# Design review: a minibinder for Terasakiella guanylate cyclase

The binder covered a largely hydrophobic surface of guanylate cyclase from Terasakiella, formed by several helices, the target's N-terminus and nearby strands, with polar and charged loops around the rim. All structures and effects on binding described here were computed, so they are estimates rather than measurements.

Target sequence: MKGIIFIQFTKKVNEVWGEDMVEDLIEQADLDSEGVYTSVGTYCFREMVSLINVLSKISGTSPADLQKTFGEYLFKQLSMKYPLFLEGKKDLFSFLASLENTIHVEVKKLYPEAELPSFEYVFPAENIMEMTYRSQRPFADLAEGLLRGAVAHFGEKIELSRQDFPVEKGSKALFRLTK

Starting binder: GDDSDDEFDDDFDDEFEKMFSEMPDEGKEYFKENFRALLFLADDDDDDDDYYRRRRKARRFFEKYIFANVLFSL

Folding the sequences together gives this model.
Amino acid sequence: MKGIIFIQFTKKVNEVWGEDMVEDLIEQADLDSEGVYTSVGTYCFREMVSLINVLSKISGTSPADLQKTFGEYLFKQLSMKYPLFLEGKKDLFSFLASLENTIHVEVKKLYPEAELPSFEYVFPAENIMEMTYRSQRPFADLAEGLLRGAVAHFGEKIELSRQDFPVEKGSKALFRLTK
Amino acid sequence: GDDSDDEFDDDFDDEFEKMFSEMPDEGKEYFKENFRALLFLADDDDDDDDYYRRRRKARRFFEKYIFANVLFSL
């Protein structure tokens, strides 16, 4: 998992609960990084699971709700820091399609041995996009949050629904976006 | 923030070099074959228009890389 996700997570925790909560998370989570991250560095995804579980225990907010609210925050922060990526993207559906068609292929070439999540998509109708998230990691709620953040960014009136599927390892979710 | 734009440009060059250094060897070879010009952001042999055009391409690539890697961290 890229360090920018951890940096933004600790930044959000500091904004909502303050520095004492960030210190408590680093102390109670089993972190090989010791809470020190670089944006482009790669860290074990289990550190994010541990941070979310400890925050859930202290705050009383569910791990699912923490992931969804963080995903919305994360998309907003990325859109503010990295505006050139979003430049020329006219609508949400074309943006999401361009991510899977172009970026997934390019990242696979840079990281040929990586187990990557999939975000396969179809258009059942002109106003409906279905995107299937499949991963060996338990971040379907974070993926939902990122999608809701993307919906908010484009300002379109879009209904998002989700269907989960049982899998032996990780998570699988169908996201339906309706205009 | 009073000098954030200048600090952002310095941070970008460091983050871009670090992005490349963090790639596996096979990814570095793919990057060198396809994006070699982006490794030389301060090349003195370029004119000003070519210099800024390469830096903008490098920034677009880096921002795409960040967004893609956020998604593929899931």
């Amino acid at each position: 998992m890229k360090g920018i996700i951890f940096i933004q997570f600790t930044k959000k925790v500091n904004e909502v609960w303050g520095e004492d909560m960030v210190e408590d998370l680093i102390e109670q989570a089993d972190l090989d990084s010791e809470g020190v991250y670089t944006s482009v560095g790669t860290y074990c995804f289990r550190e994010m699971v541990s941070l979310i579980n400890v925050l859930s225990k202290i705050s009383g907010t569910s791990p699912a709700d923490l992931q969804k609210t963080f995903g919305e925050y994360l998309f907003k922060q990325l859109s503010m820091k990295y505006p050139l990526f979003l430049e020329g993207k006219k609508d949400l559906f074309s943006f999401l399609a361009s991510l899977e068609n172009t970026i997934h292929v390019e990242v696979k070439k840079l990281y040929p041995e990586a187990e990557l999540p999939s975000f396969e998509y179809v258009f059942p109708a002109e106003n409906i996009m279905e995107m299937t998230y499949r991963s060996q990691r338990p971040f379907a709620d974070l993926a939902e949050g990122l999608l809701r953040g993307a919906v908010a960014h484009f300002g379109e009136k879009i209904e998002l629904s989700r269907q989960d599927f049982p899998v032996e390892k990780g998570s699988k979710a169908l996201f339906r976006l309706t205009k | 923030g009073d000098d954030s734009d200048d600090e952002f440009d310095d941070d970008f060059d460091d983050e871009f070099e670090k992005m490349f250094s963090e790639m596996p060897d096979e990814g570095k070879e793919y990057f060198k074959e396809n994006f070699r010009a982006l490794l030389f952001l301060a090349d003195d042999d370029d004119d000003d228009d070519d210099y800024y055009r390469r830096r903008r391409k490098a920034r677009r690539f880096f921002e795409k890389y960040i967004f893609a890697n956020v998604l593929f961290s899931l």

The 74-residue binder made most of its contacts through its third helix and C-terminus, while its first two helices touched the rim. Each candidate carried mutations in the binder and was compared with the parent, the best design up to that point.

## 1. p.Lys64Arg and p.Phe72Met

For predicted binding, p.Lys64Arg with p.Phe72Met was beneficial. Arg64 stayed against target Phe85, left Ile103 and moved its salt bridge from Glu106 to Glu87. Met72 kept target Val107 and Leu116, exchanged His104 and Pro117 for Lys2 and Tyr111, and gained a backbone hydrogen bond to Arg137. Flexible methionine may have fitted better than a rigid ring, although neither mutation was tested alone. This candidate became the parent.

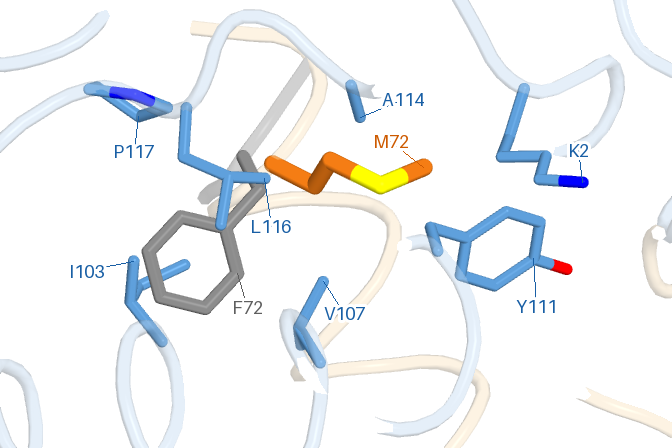
The p.Phe72Met site, with the old side chain gray, the new one orange and target residues, including Lys2, Val107, Tyr111 and Leu116, blue. Here and below, any dashes link polar atoms that lie close in one sampled model; only those that persist from model to model count as bonds in the text.

## 2. p.Glu63His

After p.Glu63His, the predicted affinity was lower. Glu63 had lain against target Tyr82 and Leu84 and hydrogen-bonded to the Leu84 backbone. Histidine kept these contacts, touched Pro83 and bonded to the Tyr82 backbone too, but binder residues 22 to 24 lost rim contacts. The extra local contacts evidently did not compensate for that loss or for removing the carboxylate. The parent was kept.

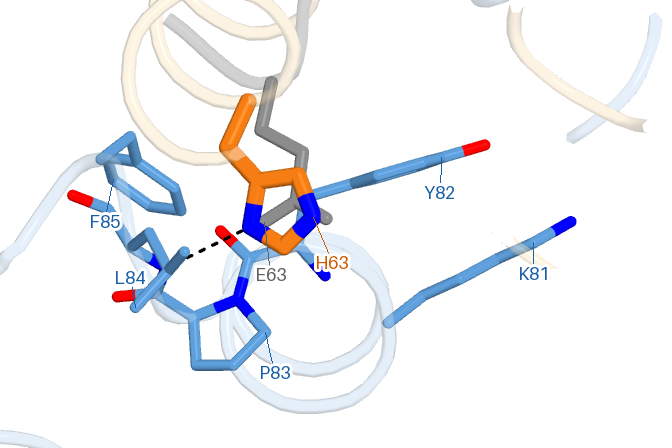
The p.Glu63His mutation beside target Tyr82, Pro83 and Leu84.

## 3. p.Glu63Val and p.Leu74Phe

Together, p.Glu63Val and p.Leu74Phe appeared strongly unfavorable to binding in the prediction. Valine touched target Phe85 but could not hydrogen-bond to the Leu84 backbone. The binder's terminal Phe74 kept its backbone bonds and reached target Ile5, yet lost the leucine's nonpolar contacts with Phe119, Tyr133 and Ala143, suggesting a poor fit for the ring. Either mutation could have caused the decline, and both were dropped.

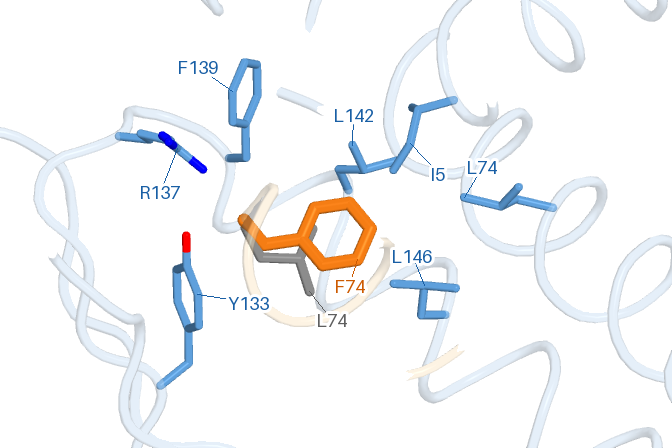
The binder's p.Leu74Phe mutation among target Ile5, Tyr133, Leu142 and Leu146.

## 4. p.Glu63Arg and p.Met72Glu

Combining p.Glu63Arg and p.Met72Glu made predicted binding much weaker. Arg63 reversed the charge and lost the hydrogen bond to target Leu84. Glu72 lost target Lys2 and Tyr111 and placed a carboxylate against Val107 and Leu116, where shedding water would probably be costly. Both were plausible causes, and the parent stood.

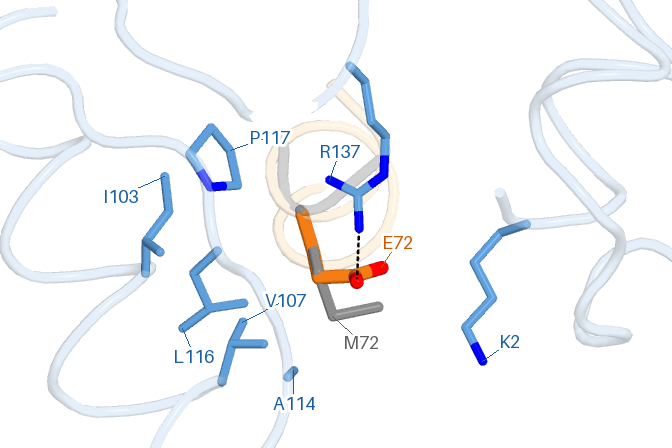
The p.Met72Glu mutation near target Val107, Leu116 and Arg137.

## 5. p.Phe67Trp

For modelled binding, p.Phe67Trp was harmful. Phenylalanine had touched target Phe85, Phe95 and Leu99. The larger indole kept only Phe85 of these, meeting Phe75, Leu78, Ser79 and Leu86 instead and hydrogen-bonding to the Tyr82 backbone. Binder Glu22, Met23 and Glu26 lost rim contacts, which may have offset the local gains. The mutation was not kept.

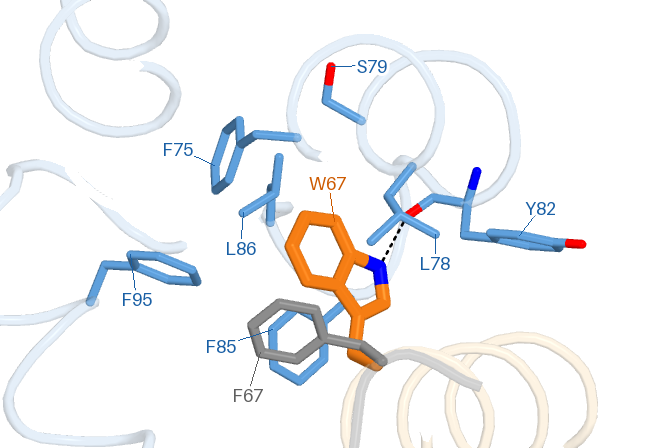
The p.Phe67Trp mutation among target Phe75, Leu78, Tyr82, Phe85 and Phe95.

## 6. p.Met23Leu and p.Asn69Asp

After p.Met23Leu and p.Asn69Asp, the expected affinity was about the same. Leu23 preserved the hydrophobic contact with target Leu110 and added Tyr111. Asp69 lay against target Lys2 as asparagine had, without forming a salt bridge. These similarly sized replacements changed little, and the parent was retained.

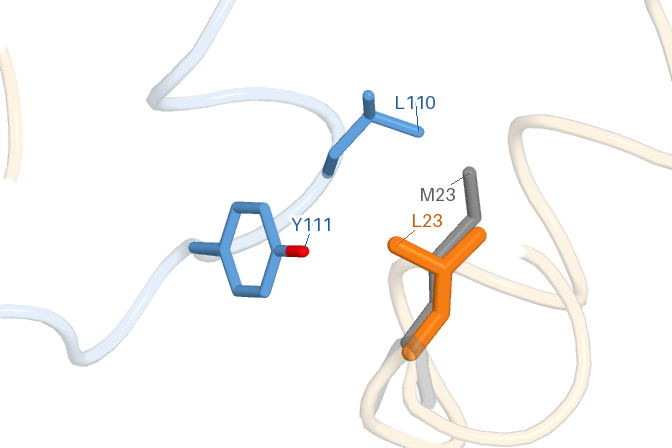
The p.Met23Leu mutation beside target Leu110 and Tyr111.

## 7. p.Glu22His

In the parent, p.Glu22His seemed unfavorable to computed binding. Glu22 had rested against target Val40, whereas histidine found no lasting partner. Binder Glu26 and Tyr65 also lost contact with target Pro112 and Tyr111, respectively, so the rim may have loosened more widely. Glu22 stayed.

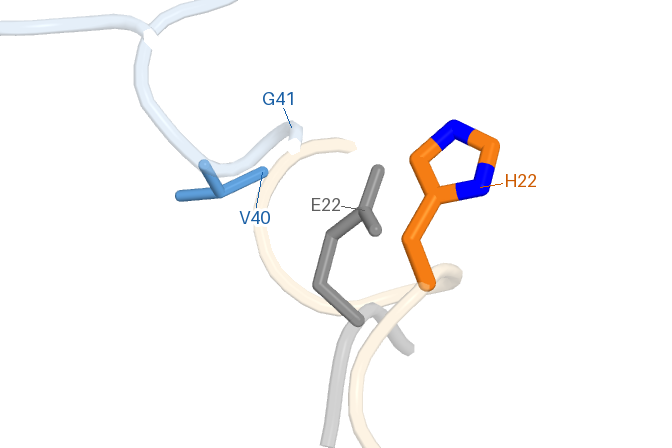
The p.Glu22His mutation near target Val40 and Gly41.

## 8. p.Phe31Gln and p.Arg59Lys

The pair p.Phe31Gln and p.Arg59Lys made modelled binding much weaker. Gln31 reached target Leu110, which Phe31 had not consistently touched in the parent, and Lys59 settled against target Leu84, which arginine had only grazed. These contacts did not explain the decline, though losing an aromatic ring might have disturbed the binder's own core. Neither mutation was kept.

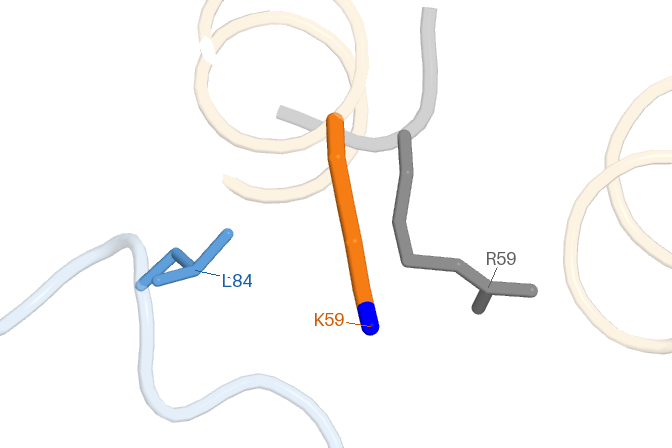
The p.Arg59Lys mutation beside target Leu84.

## 9. p.Lys18Ala

For predicted binding, p.Lys18Ala was detrimental. The long lysine side chain had lain against target Thr38 and Val40, and alanine reached neither. Binder Met19 picked up Val40, apparently without making up the loss. The parent was unchanged.

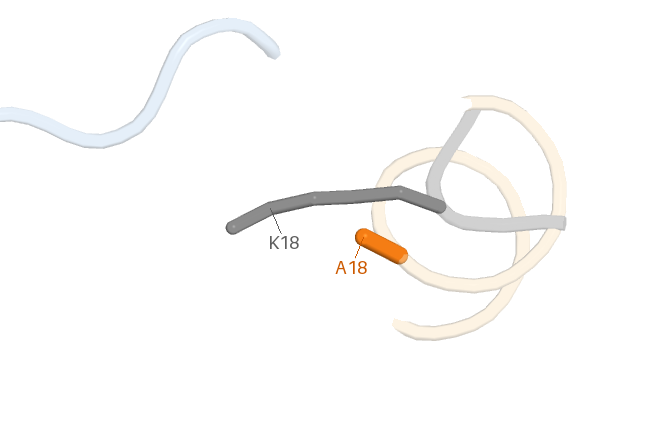
The p.Lys18Ala site, with the old binder laid onto the new pose and no target residue close enough to draw.

## 10. p.Lys18Arg and p.Arg64Gln

After p.Lys18Arg and p.Arg64Gln, the computed affinity was lower. Arg18 kept the positive charge but lost target Thr38 and Val40, so length and charge alone did not reproduce lysine's fit. Neutral Gln64 still touched target Phe85 but gave up the salt bridge to Glu87. Either loss could have mattered, and both mutations were discarded.

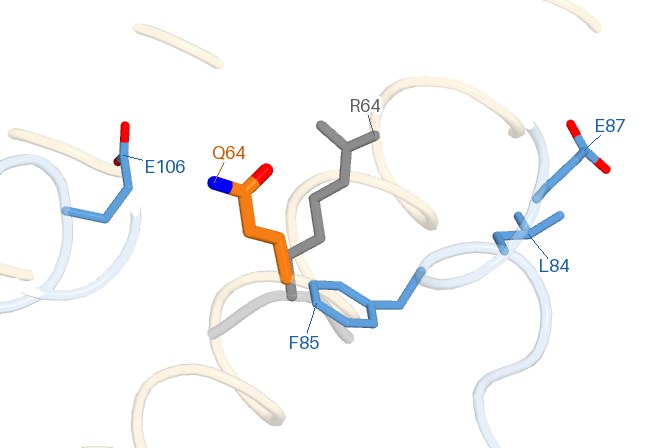
The p.Arg64Gln mutation near target Phe85, Glu87 and Glu106.

## 11. p.Glu63Asp and p.Phe67Val

Placed in the parent, p.Glu63Asp and p.Phe67Val seemed inconsequential for predicted binding. Aspartate preserved the charge, the contacts with target Tyr82 and Leu84, and the bond to the Leu84 backbone. Val67 kept target Phe85 but fell short of Phe95 and Leu99. A large ring at binder position 67 therefore looked dispensable, unless the mutations offset each other. The parent remained.

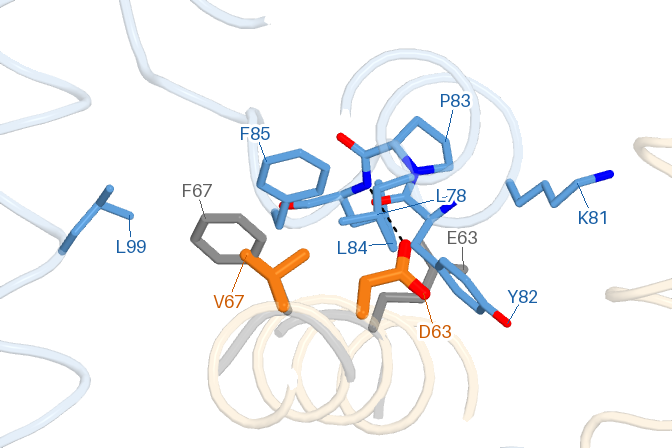
The p.Glu63Asp and p.Phe67Val mutations near target Tyr82, Leu84, Phe85 and Leu99.

## 12. p.Lys18Ile and p.Leu74Ile

Introducing p.Lys18Ile and p.Leu74Ile made expected binding weaker. Ile18 lost target Thr38 and Val40, as alanine and arginine had. Binder Ile74 kept all the leucine's hydrophobic partners and backbone bonds. This pointed toward position 18, although a cost from isoleucine's different branching could not be excluded. Neither was carried forward.

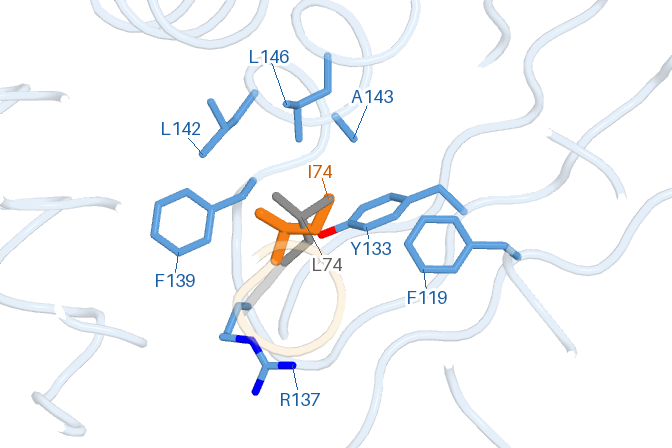
The binder's p.Leu74Ile mutation among target Phe119, Tyr133, Leu142, Ala143 and Leu146.

## 13. p.Asn69Thr

For computed binding, p.Asn69Thr was beneficial. Threonine touched target Lys2 just as asparagine had, and the gains came elsewhere. Binder Tyr65 hydrogen-bonded to target Lys2, binder Arg56 formed a salt bridge with target Glu87, and binder Glu22 reached target Gly41. The branched side chain may have seated the helix better, something aspartate had apparently not done. This candidate became the parent.

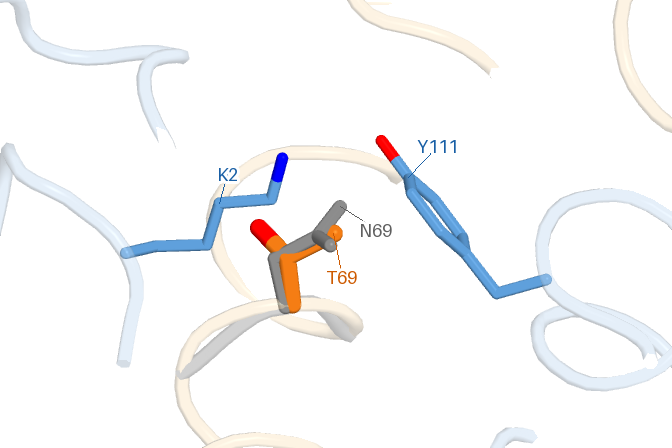
The p.Asn69Thr mutation beside target Lys2 and Tyr111.

## 14. p.Phe67Trp

After p.Phe67Trp in the Thr69 parent, the predicted affinity was essentially unchanged. The indole again traded target Phe95 and Leu99 for Phe75, Leu78, Ser79, Leu86 and a bond to the Tyr82 backbone. This time the rim contacts of binder residues 22, 23 and 26 survived, perhaps explaining the milder result than in candidate 5. Phe67 was retained.

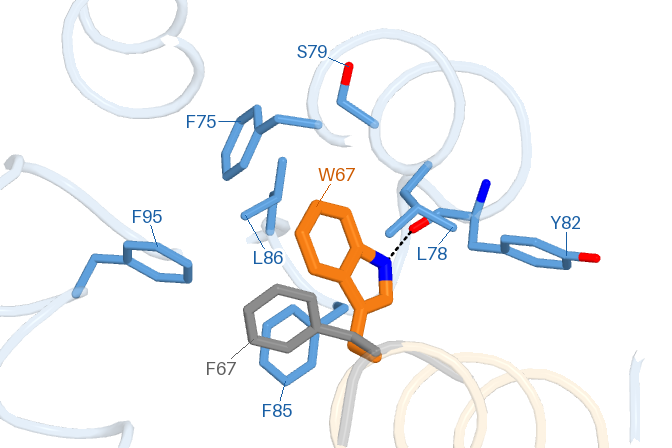
The p.Phe67Trp mutation with target Phe75, Leu78, Ser79, Tyr82 and Leu86.

## 15. p.Glu63His

In the Thr69 parent, p.Glu63His appeared strongly unfavorable to modelled binding. Histidine again added target Pro83 and a bond to the Tyr82 backbone. However, binder Glu22 and Tyr65 left target Val40, and Tyr65 lost its bond to target Lys2. Since aspartate had been tolerated, this site probably preferred an acid over hydrogen bonding as such. Glu63 stayed.

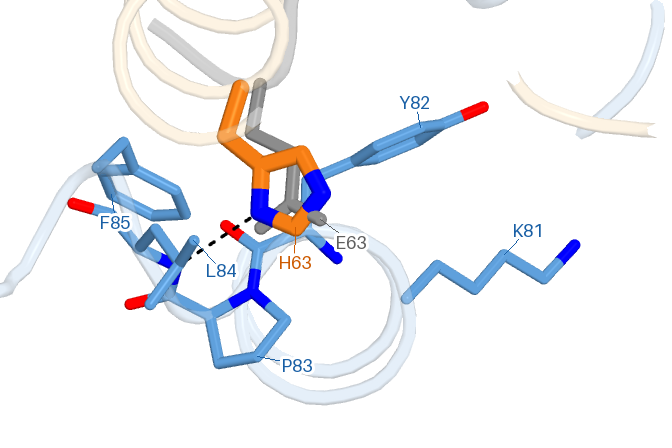
The p.Glu63His mutation against target Tyr82, Pro83 and Leu84.

## 16. p.Ala58Leu and p.Phe67Trp

Together, p.Ala58Leu and p.Phe67Trp made predicted binding much weaker. Neither alanine nor leucine at binder position 58 made a persistent target contact, and Trp67 had the same partners as before. Binder Glu22 and Met23 lost their rim contacts. Because tryptophan alone had been neutral in this parent, Leu58 was implicated, possibly through crowding within the binder. Both were rejected.

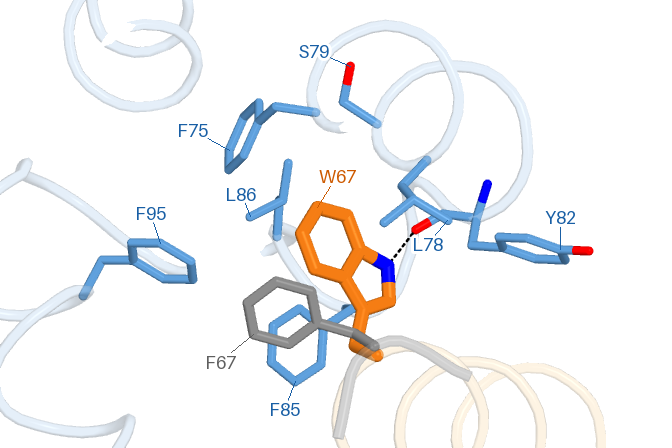
The p.Phe67Trp mutation near target Phe75, Leu78, Phe85 and Leu86.

## 17. p.Glu26Phe

For expected binding, p.Glu26Phe was markedly harmful. Phenylalanine touched target Pro112, as glutamate had, and gained no partner. Binder Phe62 lost target Val40, and binder Tyr65 lost its bond to target Lys2. A bulky nonpolar ring may have shifted the binder, though the local contacts offered no clear explanation. The parent was kept.

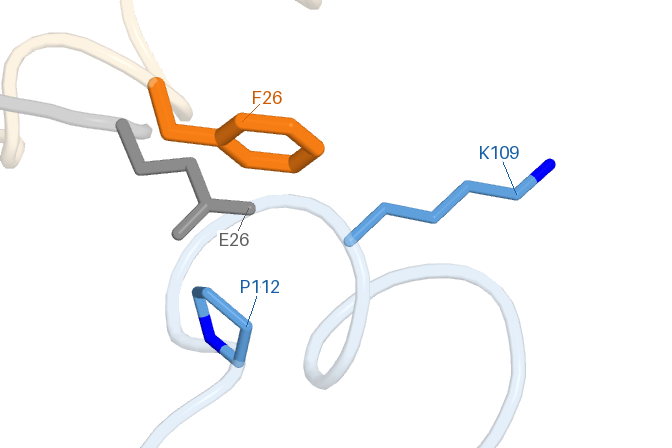
The p.Glu26Phe mutation near target Lys109 and Pro112.

## What the predictions favored

The best design was candidate 13, carrying p.Lys64Arg, p.Asn69Thr and p.Phe72Met. It was predicted to bind far better than the starting design, with a confidently modelled interface.

Final binder: GDDSDDEFDDDFDDEFEKMFSEMPDEGKEYFKENFRALLFLADDDDDDDDYYRRRRKARRFFERYIFATVLMSL

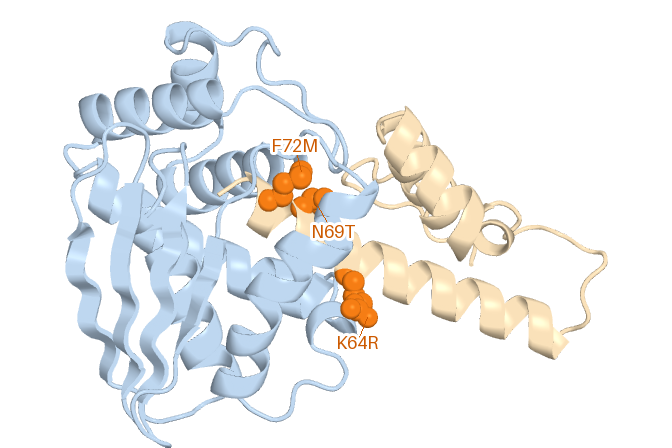
The final complex, with the target pale blue, the binder pale orange and side chains that differ from the start shown as orange spheres.

The predictions favored a hydrophobic end to the binder's third helix. Binder Leu74 sat among target Phe119, Tyr133, Leu142, Ala143 and Leu146, with backbone bonds to Tyr133 and Ser135. Binder Met72 covered target Val107 and Leu116, supported by binder Val70 and Leu71, which were never varied. Binder position 67, against target Phe85, gained nothing from greater bulk.

Around this core, the favored binder residues were an acid at 63 for the target's Leu84 backbone, arginine at 64 within reach of target Glu87 or Glu106, and Thr69 and Tyr65 beside target Lys2. At the rim, the predictions favored keeping binder Lys18, Glu22 and Glu26, although Lys18 was not among the final contacts.

Mutations to avoid included histidine at binder positions 22 and 63, phenylalanine at 26 and probably leucine at 58. Valine or arginine at 63, an acid at 72, phenylalanine at 74 and the Gln31 and Lys59 pair were also suspect, though tested only in combination. Extra contacts at one residue were a poor guide to predicted binding, especially when rim contacts were lost.